Researcher: Which surface of the target, a SpoIIAA-like protein from Alphaproteobacteria, does this nanobody cover?

Target: MTFTVTHDPANFAACLTHVGPVDAEEILASRQELREVAVSRSVRGVLINISDATITAEPVQIIDNVQGLVDELAPGTKLAFVSKAADQETVSMIVATVAHSSGRKVGQFHELEKALGWIRLDWDAAVAAGFVPIAN

Starting nanobody: QVQLVESGGGLVQPGGSLRLSCAASGSVSGMFFVGWYRQAPGEQRESVASMLNNGSTNYADSVKGRFTISRDNAKNTVALQMNSLKPEDTAVYYCHAFEARRSRNGHYWGQGTQVTVSS

The predicted pose of the binder on its target:
Amino acid sequence: MTFTVTHDPANFAACLTHVGPVDAEEILASRQELREVAVSRSVRGVLINISDATITAEPVQIIDNVQGLVDELAPGTKLAFVSKAADQETVSMIVATVAHSSGRKVGQFHELEKALGWIRLDWDAAVAAGFVPIAN
Amino acid sequence: QVQLVESGGGLVQPGGSLRLSCAASGSVSGMFFVGWYRQAPGEQRESVASMLNNGSTNYADSVKGRFTISRDNAKNTVALQMNSLKPEDTAVYYCHAFEARRSRNGHYWGQGTQVTVSS
């Protein structure tokens, strides 16, 4: 399938968007490209949008991808995850669990603009403004 | 450190059943992800069944309806009930777990147990 990685300088973000079926090969390739953009542009956060995707990768492959991403990003870089509410609950739980257990600031959203807004704000300001990362 | 030990493999005729068991040891009181993988000679390792700690299960299409994964969190054990076995199910079966711990995450694999289905 197809993914796109873009830099959004107005929001200090590197944004990965998946569309359609997403297998293990796409997860690995997209993570590498996302990391390259995030590091070279010194972003505040990375955003992964799967609202229009169907994750076909196995749960362990998703776990490894999130763990690898958390390990590769600079300390303090936020991770925002944008998904549909009902169809992606398992993927969302994996992301939250792995990122939280690794100490990463992670936010889960169902709307792209809320995720971008959260990346613009520091953690303490985001919590005070009512943007709360999804906890497990 | 978690160690995983599989048991229950062996020889069985087509149409038969086996129950694989995986005992976890060490200090882990619960595992976020558990699963069974298999690998036949010359083939890539493939996922057979998995379960997250919220009870969500995933099965390969080739075993759906025939295999059932279950777990006992109090004993840190995982089982794979394999029914209606076919020669195509012949493989080494591996227990796998992922521990989500504060400050450290980790994967653990068992040594594998052979399942042979022959006519």
């Amino acid at each position: 399938m197809t993914f796109t990685v873009t830099h959004d300088p107005a929001n200090f973000a590197a944004c990965l968007t998946h569309v359609g079926p997403v297998d293990a090969e796409e997860i690995l390739a997209s993570r590498q490209e996302l990391r390259e953009v995030a590091v070279s542009r010194s972003v505040r956060g990375v955003l992964i949008n799967i609202s229009d995707a169907t994750i076909t990768a196995e749960p362990v492959q998703i776990i490894d991808n999130v763990q690898g991403l958390v390990d590769e990003l600079a300390p303090g870089t936020k991770l925002a995850f944008v998904s549909k509410a009902a169809d992606q609950e398992t993927v969302s739980m994996i992301v939250a669990t792995v990122a939280h257990s690794s100490g990463r600031k992670v936010g889960q959203f169902h709307e792209l603009e809320k995720a971008l807004g959260w990346i613009r704000l520091d953690w303490d300001a985001a919590v005070a403004a009512g943007f709360v990362p999804i906890a497990n | 450190q978690v160690q995983l030990v599989e048991s229950g493999g062996g020889l069985v005729q087509p149409g038969g059943s086996l129950r694989l068991s995986c005992a976890a040891s060490g200090s882990v009181s619960g595992m976020f992800f558990v699963g069974w993988y298999r690998q036949a000679p010359g083939e890539q390792r493939e996922s057979v069944a998995s379960m997250l700690n919220n009870g969500s299960t995933n099965y390969a299409d080739s075993v759906k309806g025939r295999f059932t994964i279950s777990r006992d969190n109090a004993k840190n054990t995982v089982a794979l009930q394999m029914n209606s076995l076919k020669p195509e199910d012949t493989a080494v079966y591996y227990c796998h777990a992922f521990e989500a711990r504060r400050s450290r995450n980790g994967h653990y694999w068992g040594q594998g147990t052979q399942v042979t289905v022959s006519s």

Modeller: A mostly helical patch, with hydrophobic P59, V60, I63, M93 and I94 bordered by polar D64, Q67, T90 and S101. The binder's CDR1 lies over the hydrophobic part, CDR2 sits by target T90 and M93, and CDR3 reaches the polar edge. Numbering is sequential along each chain, with no antibody scheme. All structures and binding outcomes here are computed, not measured.

Researcher: The starting design is our incumbent, the best so far. For the first trial, is binder substitution N54Y affinity-enhancing, affinity-reducing or neutral?

Modeller: Affinity-reducing, by prediction. In CDR2, N54 rests against target M93. Tyrosine may be too bulky there, but the variant cannot be placed reliably, so that is only an inference.

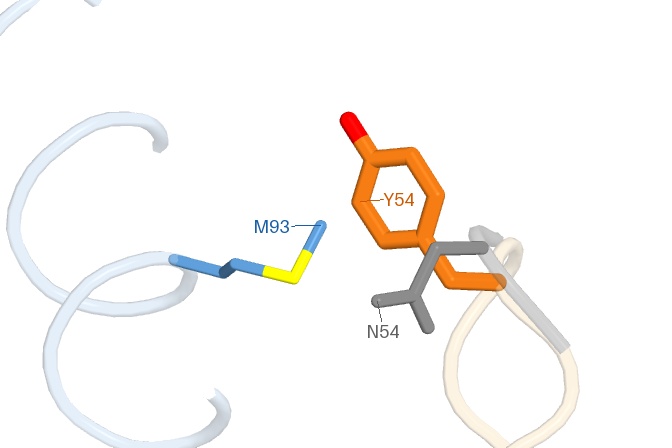
Binder N54Y beside target M93, with the old side chain gray, the new one orange and target residues blue. Only one of the repeated predictions is pictured each time, with dashes for its possible hydrogen bonds; the text follows the consensus of the predictions, so the two can differ.

Researcher: Relative to the incumbent, is S50E+L52Y+F98L tighter or looser?

Modeller: Looser in the prediction, with an uncertain binding geometry. Binder S50 grazes target P59, L52 lies against target M93 and I94, and F98 in CDR3 meets target I63. Adding charge and bulk to CDR2 while shrinking F98 could spoil the hydrophobic fit in several ways.

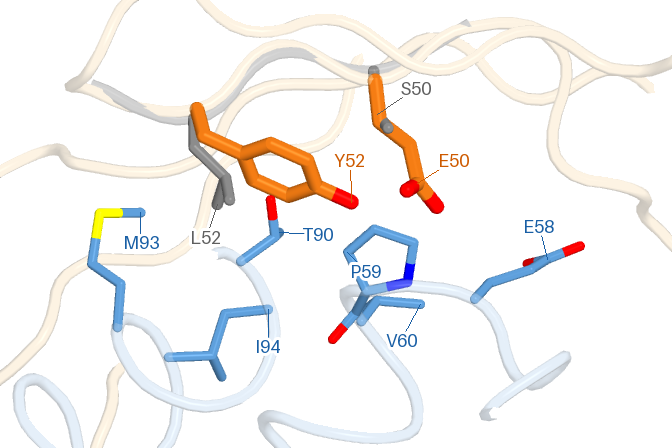
Binder L52Y and S50E, laid onto the earlier pose, with target E58, P59, V60, T90, M93 and I94.

Researcher: Does F32P+N58S bind more tightly or more loosely?

Modeller: More loosely, the model suggests, and it finds no dependable pose. Binder F32 in CDR1 spans target I63, M93, I94 and T97, while binder N58 only brushes target P59. Proline removes the aromatic ring and constrains the backbone, making it the likelier cause, though it isn't tested alone.

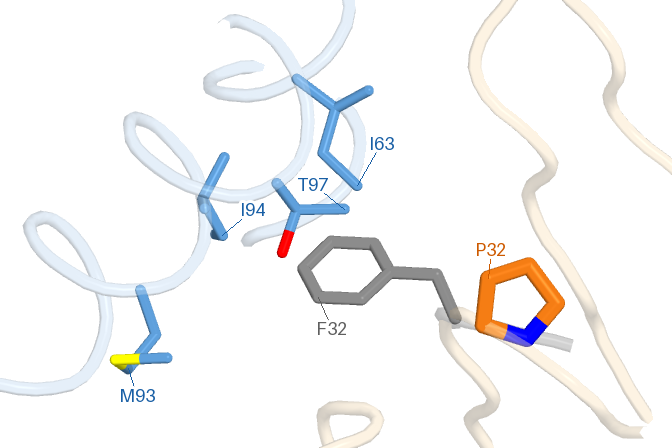
Binder F32P with target I63, M93, I94 and T97.

Researcher: Does F32L+F33W leave binding intact?

Modeller: No, predicted binding suffers, and the placement is unclear. Binder F33, next to F32, covers target P59, V60 and I63. Both positions stay hydrophobic, so shape may be the difficulty: leucine could underfill one site, or tryptophan crowd the other.

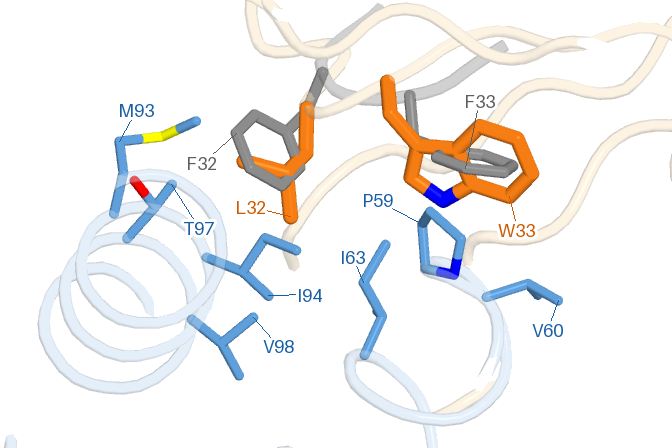
Binder F32L and F33W with target P59, V60, I63, M93, I94, T97 and V98.

Researcher: Should I expect S50M+L52Q+N105F to boost binding?

Modeller: No, expect a decline, without a trustworthy pose. Binder N105 in CDR3 hydrogen-bonds to target Q67, S101 and S102, which a phenylalanine side chain cannot do. Glutamine also makes binder position 52 polar beside hydrophobic target residues, and methionine enlarges position 50. Any could contribute.

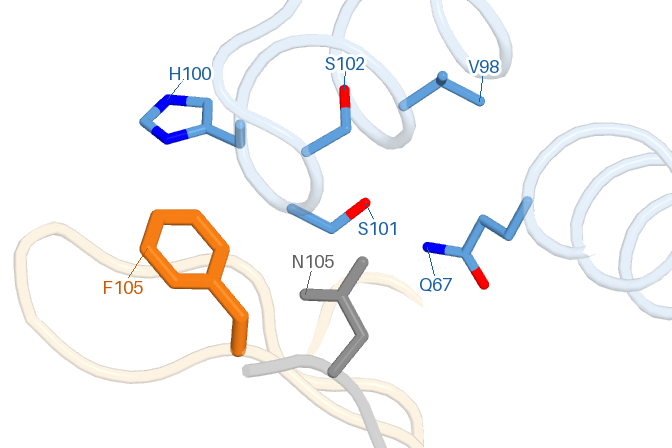
Binder N105F with target Q67, V98, H100, S101 and S102.

Researcher: What happens to binding if we go with F33L?

Modeller: It improves greatly in the prediction, and this becomes the incumbent. Binder L33 keeps the contacts with target V60 and I63 but gives up P59. Extra contact therefore doesn't explain the gain; perhaps the smaller side chain lets the surfaces settle together more comfortably.

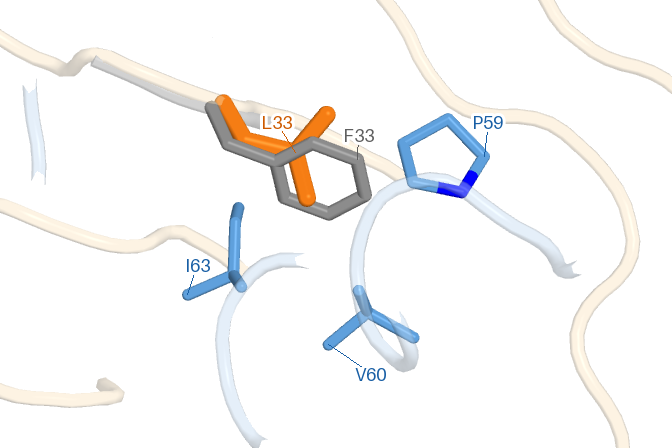
Binder F33L with target P59, V60 and I63.

Researcher: How would you classify H107S?

Modeller: Strongly affinity-reducing, as computed. Binder H107 in CDR3 hydrogen-bonds to target D64. Serine is polar too, but probably too short to reach that carboxylate. The variant's pose is unreliable, so this explanation rests on the incumbent's structure.

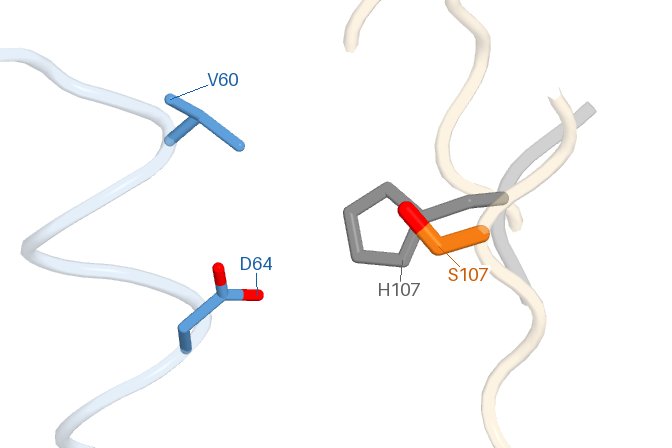
Binder H107S with target V60 and D64.

Researcher: Is S56Y+N58Y+R101Q tighter or looser than the incumbent?

Modeller: Predicted tighter, so all three substitutions carry forward. Binder S56 only grazes target T90 in the incumbent, whereas Y56 lies against both P59 and T90. Binder Y58 keeps the asparagine's contact with target P59 and adds E58. Binder framework residue S47 also gains a hydrogen bond to target E58, and binder L52 reaches P59. Binder position 101 skims target S101 before and after. The rings plausibly help by enclosing the target's proline, but no substitution is isolated.

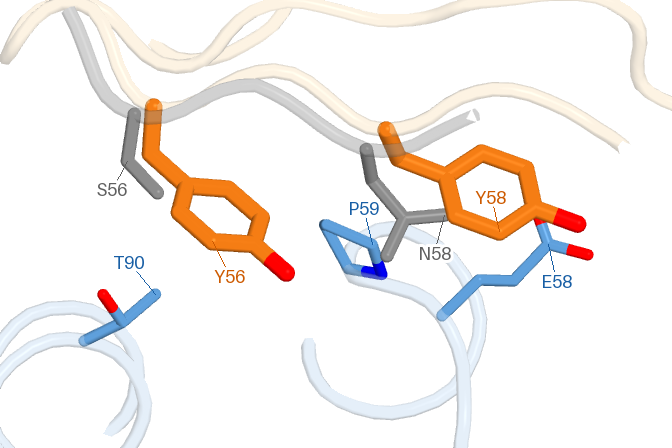
Binder N58Y and S56Y with target E58, P59 and T90.

Researcher: Does R102T bind more tightly or more loosely?

Modeller: Neither; it is predicted to bind about as well, and the incumbent stays. At this binder CDR3 position, arginine and threonine both make only glancing contact with target S101, suggesting that the long charged side chain contributes little.

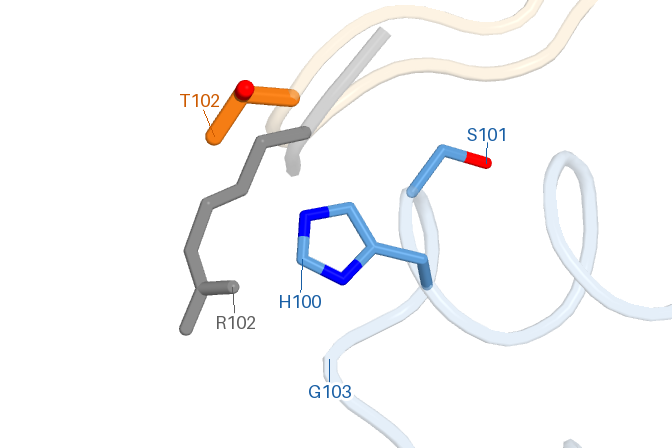
Binder R102T with target H100, S101 and G103.

Researcher: Does F98V+N105S+H107Y leave binding intact?

Modeller: No, it badly impairs predicted binding and leaves the pose unresolved. In the binder's CDR3, valine offers target I63 less surface, serine shortens the reach toward target Q67, S101 and S102, and tyrosine replaces the histidine bonded to target D64. Their separate effects are unknown.

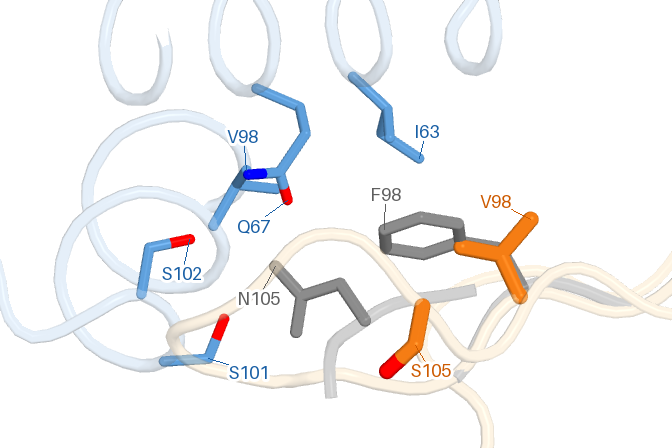
Binder N105S and F98V, laid onto the earlier pose, with target I63, Q67, V98, S101 and S102.

Researcher: Should I expect a boost from L52V+N53I?

Modeller: Yes, a boost is predicted, and the pair joins the incumbent. Binder L52 touches target P59, M93 and I94; V52 keeps P59 and trades the others for T90. Binder I53 settles against target M93, which the asparagine hardly reaches. Binder L33 also picks up target P59, and binder N54 hydrogen-bonds to target T90. The substitutions may be complementary, with isoleucine covering the methionine that valine leaves.

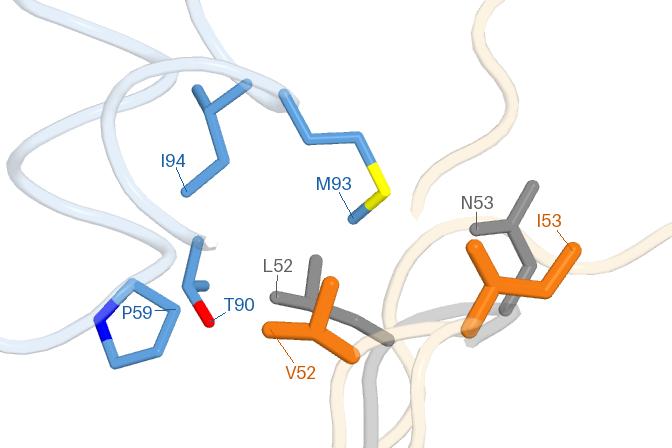
Binder L52V and N53I with target P59, T90, M93 and I94.

Researcher: What happens with F32Y+Y58L?

Modeller: Predicted binding gets much weaker, with no reliable placement. Tyrosine at binder position 32 may push a hydroxyl into the largely hydrophobic site around target I63, M93 and I94. Leucine at binder position 58 removes the ring against target E58 and P59. Either could be costly.

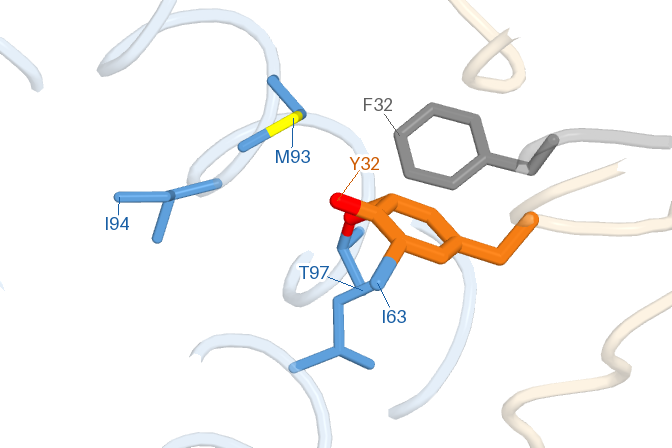
Binder F32Y with target I63, M93, I94 and T97.

Researcher: Is N54Q+Y58T+R102F enhancing, reducing or neutral?

Modeller: Strongly reducing, according to the model. Binder Q54 keeps target M93 but loses the hydrogen bond to T90, and binder T58 keeps target P59 but loses E58. Binder V52, I53 and Y56 also lose target T90, M93 and P59, respectively. At the periphery, binder F102 gains contact with target G103, and binder S103 forms a backbone hydrogen bond with target S101. Those additions apparently cannot offset a loosened CDR2.

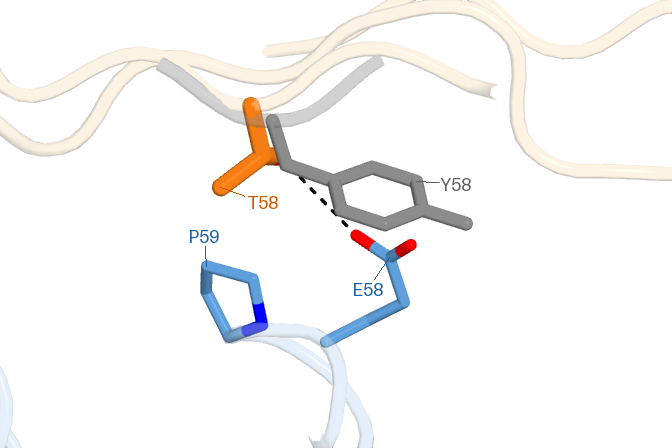
Binder Y58T with target E58 and P59.

Researcher: Is S50I+I53V+R102Q tighter or looser?

Modeller: Much looser, by prediction. Binder I50 presses on target P59, which serine only brushes, while the shorter V53 nearly loses target M93. Binder Q102, like the arginine, skims target H100, S101 and G103. Crowding at the proline or poorer coverage of the methionine could matter, but these modest contact changes don't fully explain so large a drop.

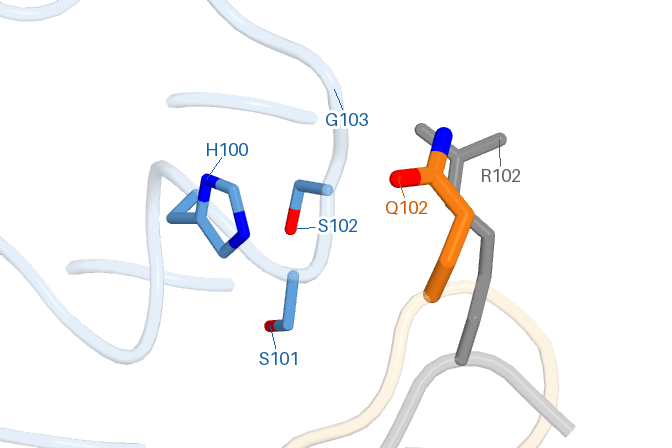
Binder R102Q with target H100, S101, S102 and G103.

Researcher: Does F98S bind more tightly or more loosely?

Modeller: More loosely, as modelled. Binder F98 rests against target I63 and Q67, whereas serine scarcely reaches I63. Elsewhere, binder V52 meets target I94, the backbone of binder A100 hydrogen-bonds to target Q67, and binder Q101 contacts target S101. These gains seem not to make up for the missing ring.

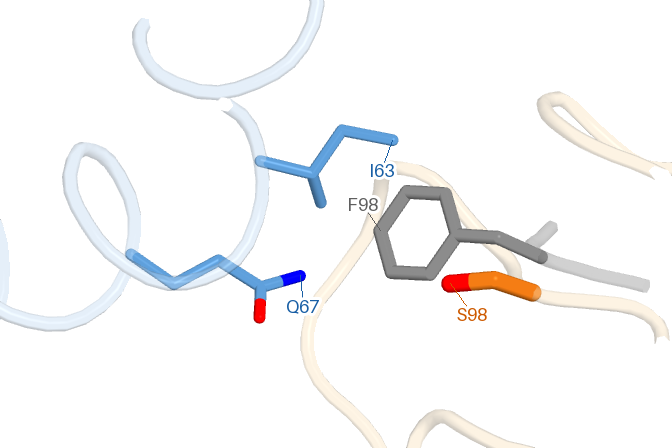
Binder F98S with target I63 and Q67.

Researcher: Does V52D+Y58K+R102L leave binding intact?

Modeller: No, the predicted loss is large and the pose doubtful. Aspartate puts a charge where binder V52 meets target P59 and T90, probably at a cost in desolvation. Binder K58 might pair with target E58, but lacks tyrosine's flat face for P59. Binder R102L alters only a marginal contact, although the effects cannot be separated.

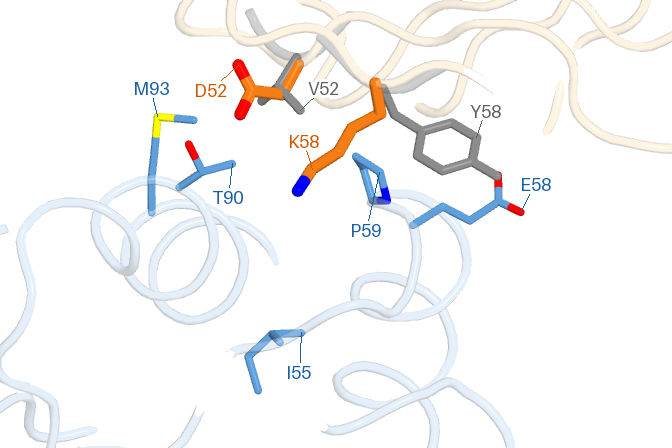
Binder Y58K and V52D, laid onto the earlier pose, with target I55, E58, P59, T90 and M93.

Researcher: Should I expect S50R+Y56T to boost binding?

Modeller: No, expect a steep decline. Binder R50 makes fuller contact with target P59 than serine does, and binder T56 hydrogen-bonds to target T90 but loses tyrosine's reach to P59. Binder S47 loses its bond to target E58, while binder V52 and I53 lose target P59 and M93. A long arginine may wedge the surfaces apart, or the missing ring may leave CDR2 poorly supported.

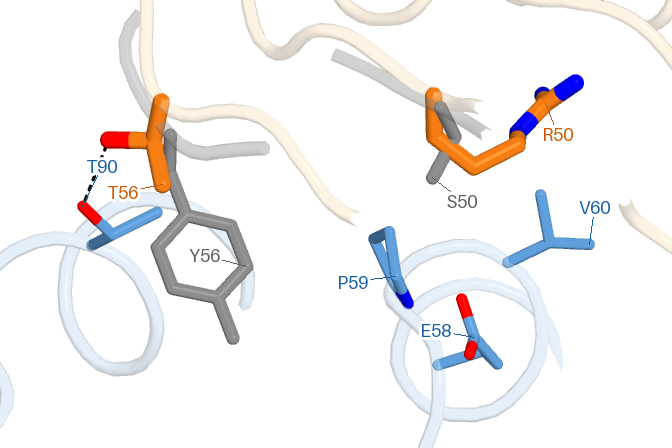
Binder Y56T and S50R with target E58, P59, V60 and T90.

Researcher: What happens if we go with F98Y?

Modeller: Predicted binding is roughly unchanged, so the incumbent stays. Binder Y98 keeps target I63, though it loses the contact with Q67. Taken with F98S, this suggests that the ring against I63 is what counts, and that an added hydroxyl is tolerated.

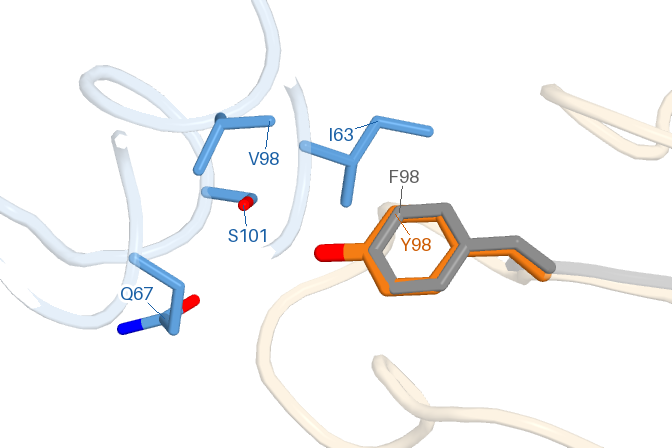
Binder F98Y with target I63, Q67, V98 and S101.

Researcher: Which design is best overall?

Modeller: The one carrying F33L+L52V+N53I+S56Y+N58Y+R101Q. It has a confidently modelled interface and is predicted to bind far better than the start.

Final nanobody: QVQLVESGGGLVQPGGSLRLSCAASGSVSGMFLVGWYRQAPGEQRESVASMVINGYTYYADSVKGRFTISRDNAKNTVALQMNSLKPEDTAVYYCHAFEAQRSRNGHYWGQGTQVTVSS

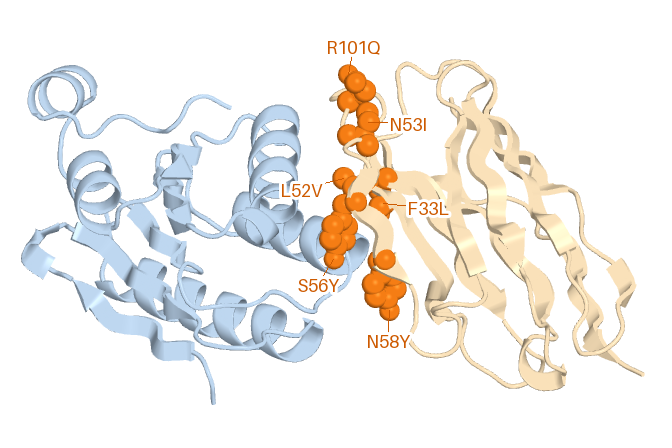
The whole final complex, with the target pale blue, the binder pale orange and side chains differing from the start as orange spheres.

Researcher: What does this target want from a binder?

Modeller: The predictions favor a closely fitted hydrophobic center. That means binder F32 across target I63, M93, I94 and T97, leucine rather than phenylalanine at binder position 33, and an aromatic ring at binder position 98 against target I63.

In CDR2, they favor binder V52 with I53, covering target P59, T90 and M93, and binder Y56 with Y58 around target P59, though these gains come only from combined substitutions. Around the rim, they favor retaining hydrogen bonds from binder S47 to target E58, N54 to target T90, N105 to target S101 and H107 to target D64. Binder position 102 accepts threonine as readily as arginine.

They argue against serine at binder positions 98 or 107, and tyrosine at 54. Less certainly, since other substitutions come along, they discourage replacing binder F32, enlarging S50, putting polar or charged groups at 52, or removing the tyrosines at 56 and 58. On this surface, predicted binding seems to depend more on fit than on added bulk.